# Reading a toxin's surface through a nanobody

The surface in question belongs to a bacterial RelE/ParE family toxin from a type II toxin-antitoxin system. It combines an exposed strand near the N-terminus with a neighboring helical face, where hydrophobic side chains lie among charged ones. A 122-residue nanobody covers both, with CDR2 against the helices and CDR3 along the strand.

Target sequence: MVQVHISRPAEADLEHIFAVSLERWGEDGRARYLALVKAAFHAIASDPKGPTTRDRSALLAGTRSLHLRHVPGDHRVRDPVHVIFYRAGRASVEIVRVLHERMDPGDHLPRPSSRRRARRR

Starting nanobody: QVQLQESGGGLVQPGGSLRLSCAASGFTVGDYDMSWVRQAPGEGREWVSDIWRIGGLKYYADSVKGRFTIARDNVKNTLYLLMDSLKSDDTAVYYCARAADENTFGINPAYWGQGTQVTVSS

The predicted pose of the binder on its target:
């Protein structure tokens, strides 16, 4: 089982998702969605290229996705709508974004860079 | 040097309560995902509860939800597991665990304490 890194943009995505979940469905609803997201991270870490994941290399090289509806088990979440986008490396995965299924992922994934731009001072 | 030291385990009757403590040194408990993980004899590890760096969100396994509470004290730099309504199925060694880095989810912790035994027996 590999390490799971959470990018800053994915962290913000999760904070927003859980704030909305609390607001709309209360603490119990948020707790169920949190358990589902944890199970999704576990599934990705256990088998990053498993059959419920999709190759998204056409959007960004090395990127895959897992829709929360495909996470195995009874999570008591009726119709989950988020998709986890991640990159799988040799010893780790990086969670790149967690997006609503109706969002265009091409608008929200980072562009690959052929060089790192140096930060002035 | 990251160190985690659990304490507070012991023998308790069904329906009883215990408070487990995990004293941390070499890091600040609020900056990392942290977990309580238990292992009963002859069984695999079970993640009992997490506290996420993101939002301080708390996870509980279905087997303990409503009975256990995870908490942290940043002044004492200590993680707690408050266990109520204990059952025989809660008998296990309980470990405190920390994620590898500040931006790493705690699913595969890099740092573990030595564990504290909890035995629920009539």
């Amino acid at each position: 089982m590999v390490q799971v890194h959470i990018s800053r943009p994915a962290e913000a995505d999760l904070e927003h998702i859980f704030a909305v979940s609390l607001e709309r469905w209360g603490e119990d609803g948020r707790a169920r969605y949190l358990a589902l997201v944890k199970a999704a991270f576990h599934a990705i870490a256990s088998d990053p290229k498993g059959p419920t994941t999709r190759d998204r290399s056409a959007l960004l090289a090395g990127t895959r996705s897992l829709h929360l509806r495909h996470v195995p088990g009874d999570h008591r979440v009726r119709d989950p709508v988020h998709v986890i986008f991640y990159r799988a490396g040799r010893a780790s995965v990086e969670i790149v974004r967690v997006l609503h299924e109706r969002m265009d992922p091409g608008d929200h994934l980072p562009r690959p860079s052929s060089r790192r731009r140096a930060r002035r001072r | 040097q990251v160190q985690l030291q659990e304490s507070g385990g012991g023998l308790v009757q069904p329906g009883g309560s215990l408070r487990l403590s995990c004293a941390a040194s070499g890091f600040t408990v609020g900056d990392y995902d942290m977990s309580w993980v238990r292992q009963a004899p002859g069984e695999g590890r079970e993640w009992v509860s997490d506290i996420w760096r993101i939002g301080g969100l708390k996870y509980y396994a279905d087997s303990v939800k409503g009975r256990f509470t995870i908490a942290r004290d940043n002044v004492k730099n200590t993680l707690y597991l408050l266990m109520d309504s204990l059952k025989s199925d809660d008998t296990a060694v309980y470990y405190c665990a920390r994620a590898a880095d500040e931006n790493t989810f705690g699913i595969n912790p890099a740092y573990w304490g030595q564990g504290t035994q909890v035995t629920v027996s009539s």

Residues are numbered sequentially along each chain, not by an antibody scheme. Each step makes one substitution in the running best. All structures and binding outcomes here come from computation rather than experiment.

## 1. Leu57Ala

Leu57, in CDR2, rests against the target's Phe18, Arg30 and Leu34. Under Leu57Ala, predicted affinity drops sharply. No reliable pose emerges, probably because alanine's methyl group is too short to cover this patch.

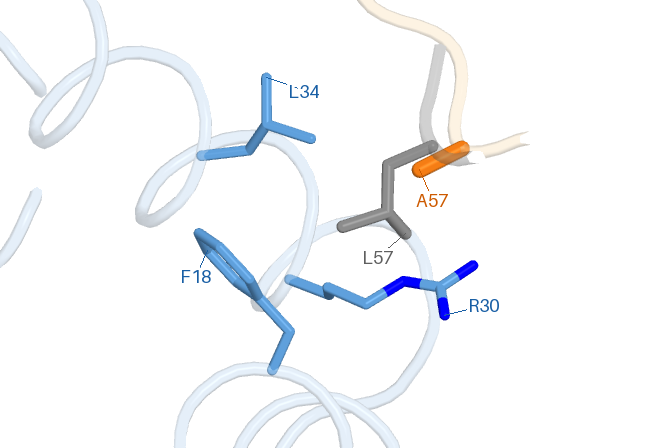
Leu57Ala overlaid on the earlier pose, with the old side chain gray, the new one orange, and target Phe18, Arg30 and Leu34 blue. Here and below, any dashes link polar atoms that lie close in one sampled model; the text counts only contacts that most of the models share.

## 2. Asp101Glu

Asp101, in CDR3, only grazes the target's His5. Taken alone, the Asp101Glu variant is predicted to bind more tightly than the starting design, and it becomes the running best. Glutamate keeps the negative charge and adds reach, but its contact with His5 is just as faint, so the contacts do not explain the gain.

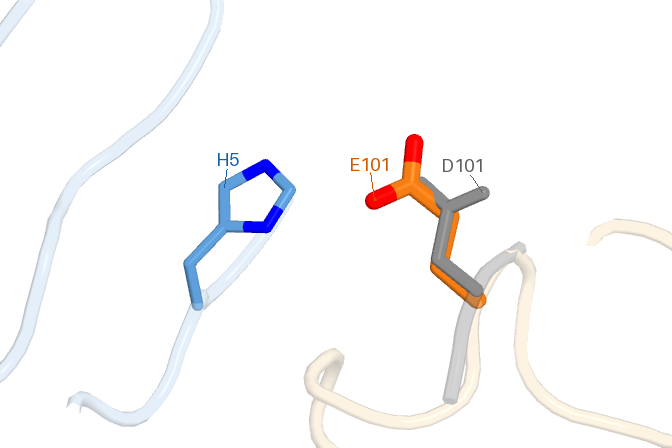
Asp101Glu beside target His5.

## 3. Phe105Val

Phe105, in CDR3, forms a backbone hydrogen bond with target Val4 and nestles among Val4, Ile6, Lys38 and Phe41. Phe105Val greatly weakens predicted binding. The nanobody adopts a different pose, with valine against target Ala39 and His75. The aromatic ring likely anchors the loop in a way the smaller valine cannot.

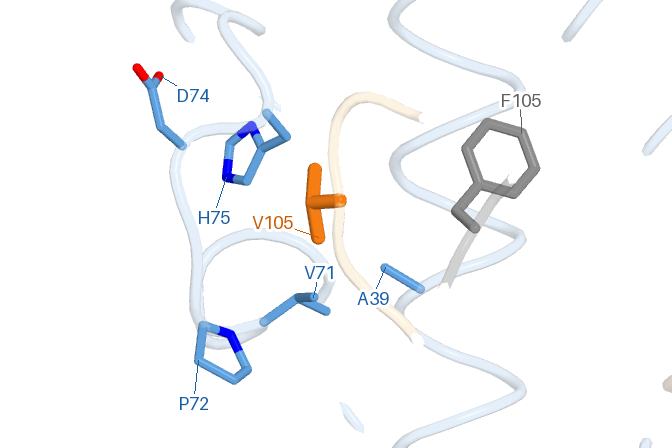
Phe105Val with the old binder overlaid on the new pose, near target Ala39, Val71, Pro72, Asp74 and His75.

## 4. Trp52Arg

Trp52, in CDR2, lies against the target's Phe18 and Leu34. The binder bearing Trp52Arg is expected to stick far worse than the running best. The model finds no convincing placement for it. Arginine presumably suits this site poorly, bringing a flexible, charged chain where a broad ring covered hydrophobic surface.

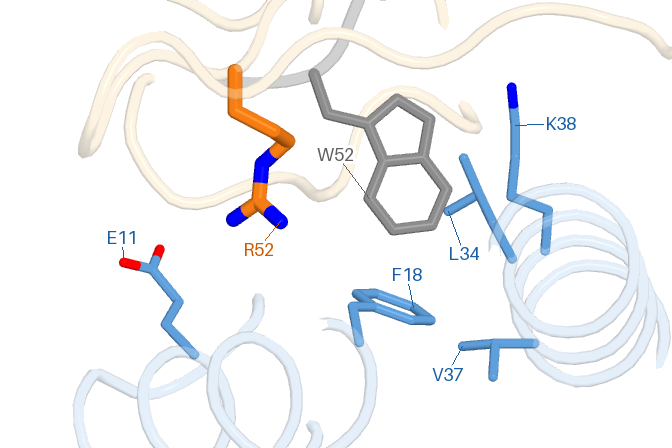
Trp52Arg with target Glu11, Phe18, Leu34, Val37 and Lys38.

## 5. Ile107Leu

Ile107, in CDR3, contacts the target's Met1 and His42. Under Ile107Leu, computed affinity goes down. The pose changes, and leucine finds no consistent partner on the target. Since the two side chains are isomers, the position of the branch seems to matter beyond hydrophobicity alone.

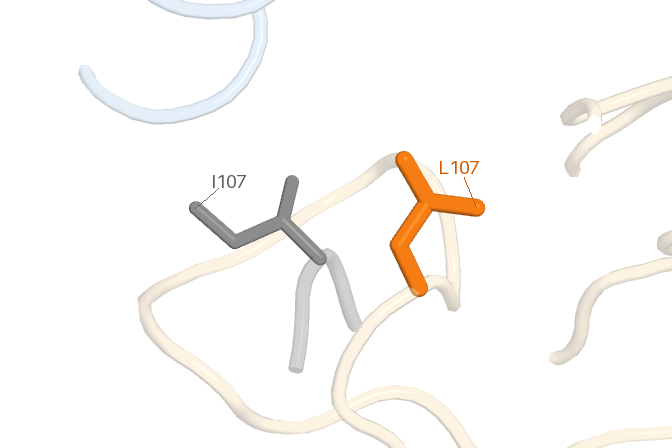
Ile107Leu with the old binder overlaid on the new pose and no target residue close enough to draw.

## 6. Ile54Tyr

Ile54, in CDR2, sits against the target's Ile6, Glu11 and Glu15. On its own, the Ile54Tyr variant is predicted to bind far less tightly than the running best. It has no dependable pose, and one plausible reason is that the long, rigid ring does not fit between strand and helix.

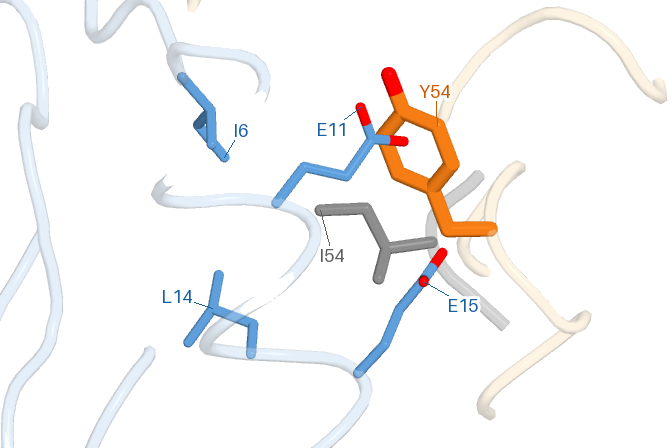
Ile54Tyr overlaid on the earlier pose, with target Ile6, Glu11, Leu14 and Glu15.

## 7. Lys58Ile

Lys58, in CDR2, just brushes the target's Leu34. Lys58Ile improves predicted binding and is carried forward with Asp101Glu. Isoleucine makes the same marginal contact, leaving the gain unexplained at the interface. A beta-branched residue might steady the stretch that holds the binder's Leu57 and Tyr59.

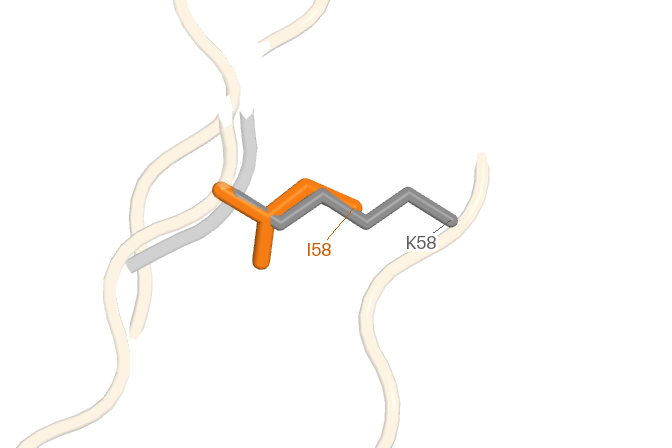
Lys58Ile, with no target residue near enough to show.

## 8. Gly55Leu

Gly55, in CDR2, makes only glancing contact with the target's Glu15. The binder bearing Gly55Leu is expected to stick better than the running best, and it takes over that role.

Leucine now rests on Glu15, plausibly covering the nonpolar stem of that side chain. Nearby, binder Trp52 trades target Phe18 for Lys38 and Phe41, binder Ile54 leaves target Glu15, and binder Tyr59 leaves target Leu34. The benefit could come from the new contact, the rearrangement or both.

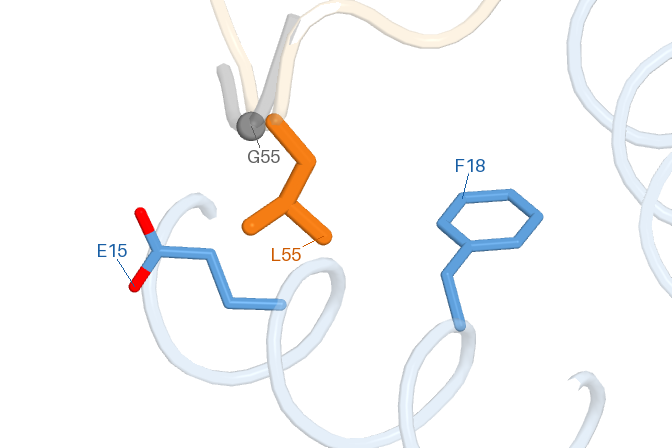
Gly55Leu beside target Glu15 and Phe18.

## 9. Phe105Trp

In the running best, Phe105 touches target Val4, Ile6 and Phe41 and keeps its backbone bond to Val4. Under Phe105Trp, modelled affinity falls steeply. Tryptophan retains all of this and adds target Lys38, but binder Ile107 loses target Lys38 and Phe41. The larger ring may crowd its neighbor. Together with valine, this suggests a site sized for phenylalanine.

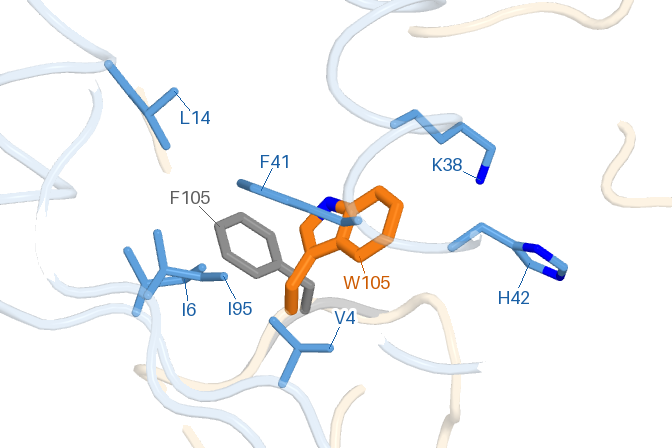
Phe105Trp among target residues including Val4, Ile6, Lys38 and Phe41.

## 10. Leu57Ile

The binder's Leu57 still spans target Phe18, Arg30 and Leu34. Taken alone, the Leu57Ile variant is predicted to bind much less tightly than the running best. Isoleucine misses Arg30, while binder Trp52 shifts from target Lys38 and Phe41 back to Phe18. Branching closer to the backbone probably changes how CDR2 seats on the helices.

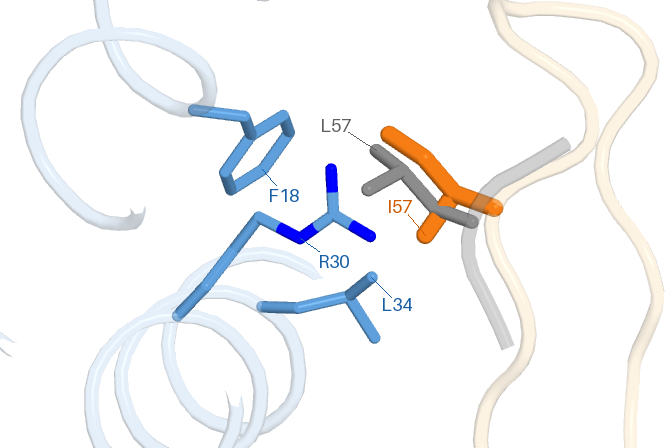
Leu57Ile with target Phe18, Arg30 and Leu34.

## 11. Asn103Phe

Asn103, in CDR3, pairs with the target's Ile6 through a backbone hydrogen bond. Phe at this position, in Asn103Phe, severely weakens computed binding. The bond disappears, and phenylalanine merely skims target Val4, His5 and Ile6. Binder Trp52 and Ile107 also lose packing. The asparagine side chain may help hold the loop in a shape that lets its backbone pair.

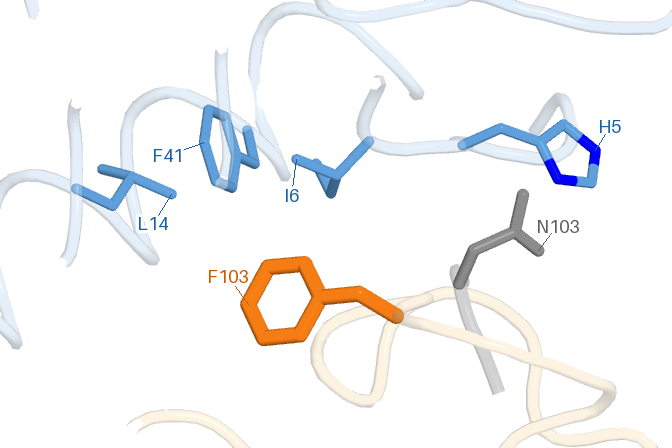
Asn103Phe with target His5, Ile6, Leu14 and Phe41.

## 12. Leu57Tyr

This substitution offers an aromatic ring to target Phe18, Arg30 and Leu34, the partners of binder Leu57. The binder bearing Leu57Tyr is expected to stick far worse than the running best. Tyrosine reaches the same partners, although among other shifts binder Trp52 loses target Phe41 and binder Asn108 stops packing against target Met1. The contacts hardly explain so large a drop, but alanine, isoleucine and tyrosine together suggest a need for leucine's particular shape.

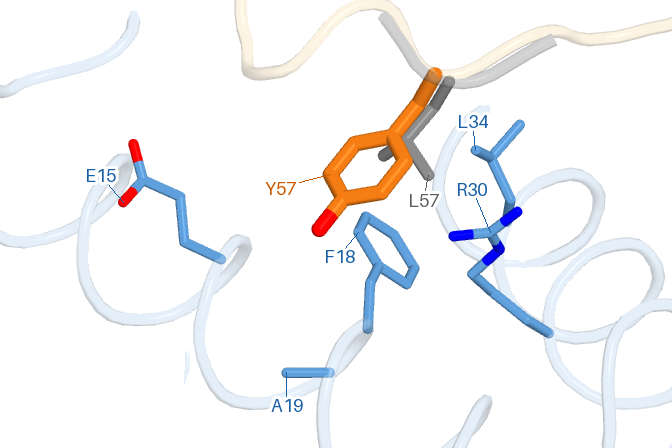
Leu57Tyr with target Glu15, Phe18, Ala19, Arg30 and Leu34.

## 13. Trp52Ser

The binder's Trp52 now lies across target Leu34, Lys38 and Phe41. Under Trp52Ser, predicted affinity plunges. Serine makes no lasting contact with the target. As with arginine, the likely cost is the loss of a wide, flat surface against the helical face.

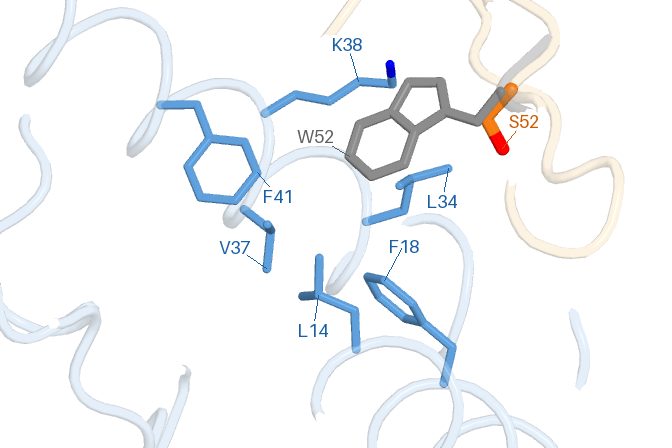
Trp52Ser among target residues including Phe18, Leu34, Lys38 and Phe41.

## 14. Tyr59Arg

Tyr59, in CDR2, leans on the target's Ala35 and Lys38. By itself, Tyr59Arg is predicted to make binding far looser than in the running best. No trustworthy pose results. Arginine removes the ring and would put a positive charge near target Lys38, perhaps disturbing that lysine's salt bridge with binder Asp50.

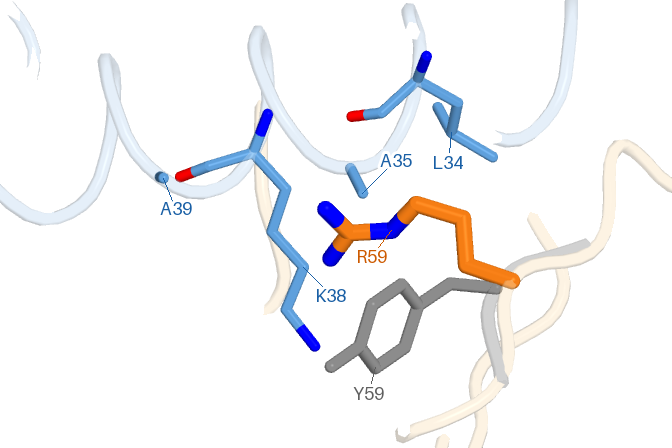
Tyr59Arg overlaid on the earlier pose, with target Leu34, Ala35, Lys38 and Ala39.

## 15. Ile107Tyr

In the running best, Ile107 fits against target Met1, Val4, Lys38 and Phe41. Ile107Tyr weakens modelled binding. Tyrosine keeps Met1 and both touches and hydrogen-bonds to target His42, but gives up the other partners. The polar bond apparently does not repay the lost packing, which neither leucine nor tyrosine reproduces.

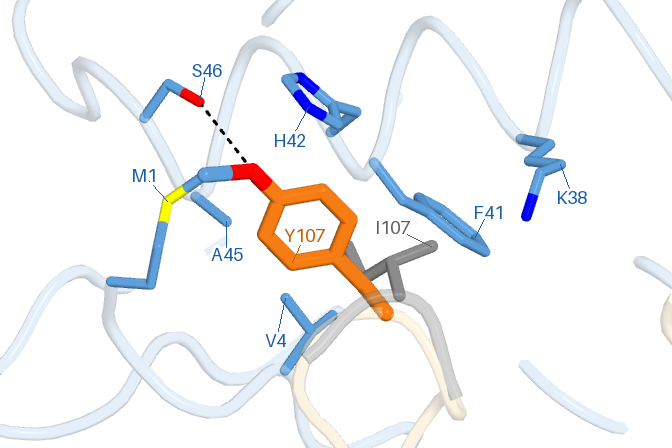
Ile107Tyr among target residues including Met1, Val4, Lys38, Phe41 and His42.

## 16. Asn108Lys

Asn108, in CDR3, lies against target Met1 and Gln3, hydrogen-bonding to the backbone of Met1 and, through its own backbone, to Gln3. The binder bearing Asn108Lys is expected to stick about as well as the running best, which stays unchanged. Lysine preserves these interactions and also touches target Val2, suggesting room for a longer polar side chain.

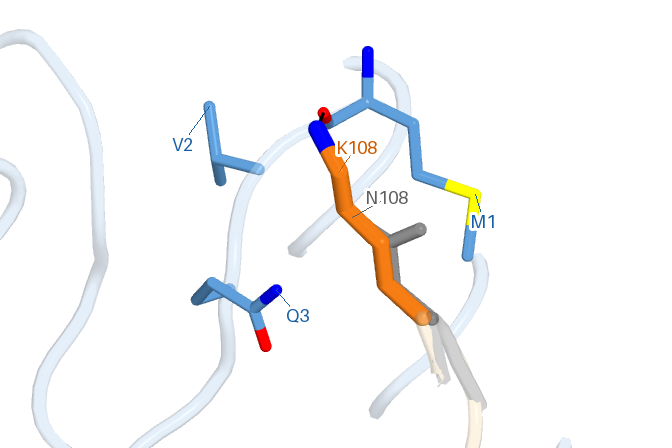
Asn108Lys with target Met1, Val2 and Gln3.

## 17. Ile54Asn

The binder's Ile54 now rests only on target Glu11. Under Ile54Asn, computed affinity goes down a long way, and the complex has no well-defined pose. Asparagine is similar in size but polar. Read alongside tyrosine, it suggests that this position needs a compact hydrophobic residue despite its modest contact.

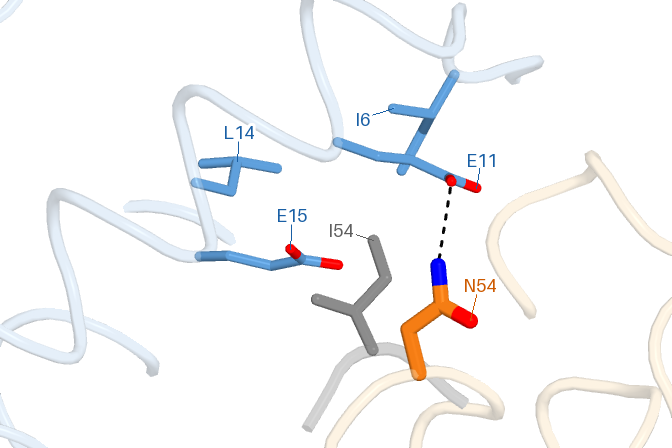
Ile54Asn with target Ile6, Glu11, Leu14 and Glu15.

## 18. Asn103Ser

Here a smaller polar residue replaces binder Asn103, the backbone partner of target Ile6. Taken alone, the Asn103Ser variant is predicted to bind much less tightly than the running best. Serine hydrogen-bonds to target Glu11 instead, and binder Phe105 also loses its backbone bond to target Val4. Both a large and a small replacement disrupt the pairing, which supports a role for asparagine in shaping the loop.

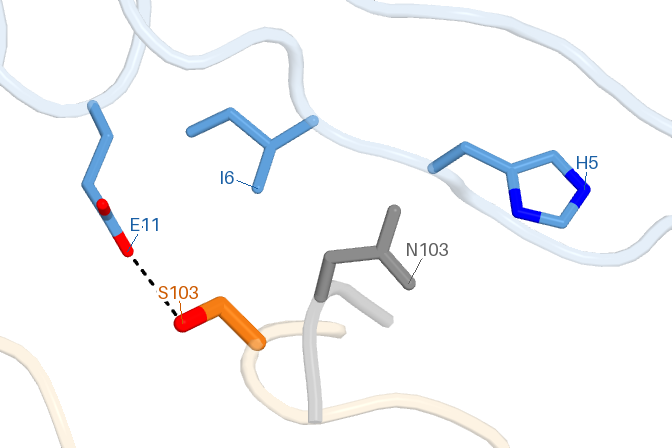
Asn103Ser with target His5, Ile6 and Glu11.

## The best design

The best design overall is Gly55Leu/Lys58Ile/Asp101Glu. It is predicted to bind far better than the start, and its interface is modelled with confidence.

Final sequence: QVQLQESGGGLVQPGGSLRLSCAASGFTVGDYDMSWVRQAPGEGREWVSDIWRILGLIYYADSVKGRFTIARDNVKNTLYLLMDSLKSDDTAVYYCARAAEENTFGINPAYWGQGTQVTVSS

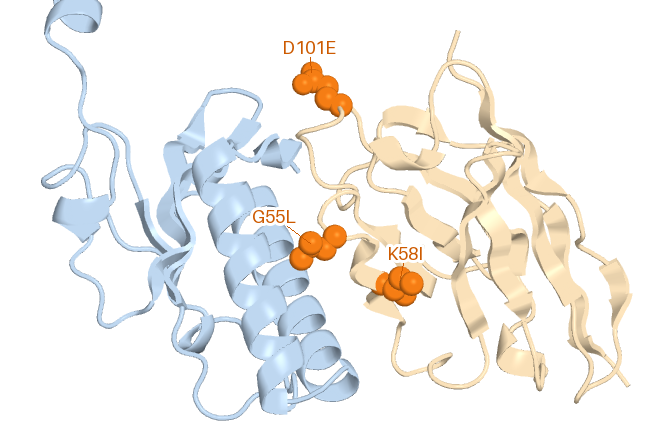
The whole final complex, with the target pale blue, the binder pale orange, and the Gly55Leu/Lys58Ile/Asp101Glu side chains as orange spheres.

## What this target wants from a binder

Along the target's strand, the predictions favor a CDR3 that pairs backbone to backbone, joining binder Asn103 to target Ile6 and binder Phe105 to target Val4. They prefer asparagine at binder position 103, a phenylalanine-sized ring at 105 and isoleucine at 107. Position 108 accepts either asparagine or lysine.

On the helices, they favor closely fitted hydrophobic residues in CDR2: broad Trp52, compact Ile54, leucines at 55 and 57, and aromatic Tyr59. Salt bridges from binder Asp50, Arg53 and Asp62 to target Lys38, Glu11 and Arg76, respectively, accompany this packing, though no step tests them. At the fringe, binder Ile58 and Glu101 are preferred for reasons the contacts do not reveal.

The predictions argue against shrinking, enlarging or rebranching the central hydrophobic side chains, making position 54 polar, or replacing the CDR2 rings with arginine. They also disfavor gaining a hydrogen bond at the expense of existing packing or backbone pairing.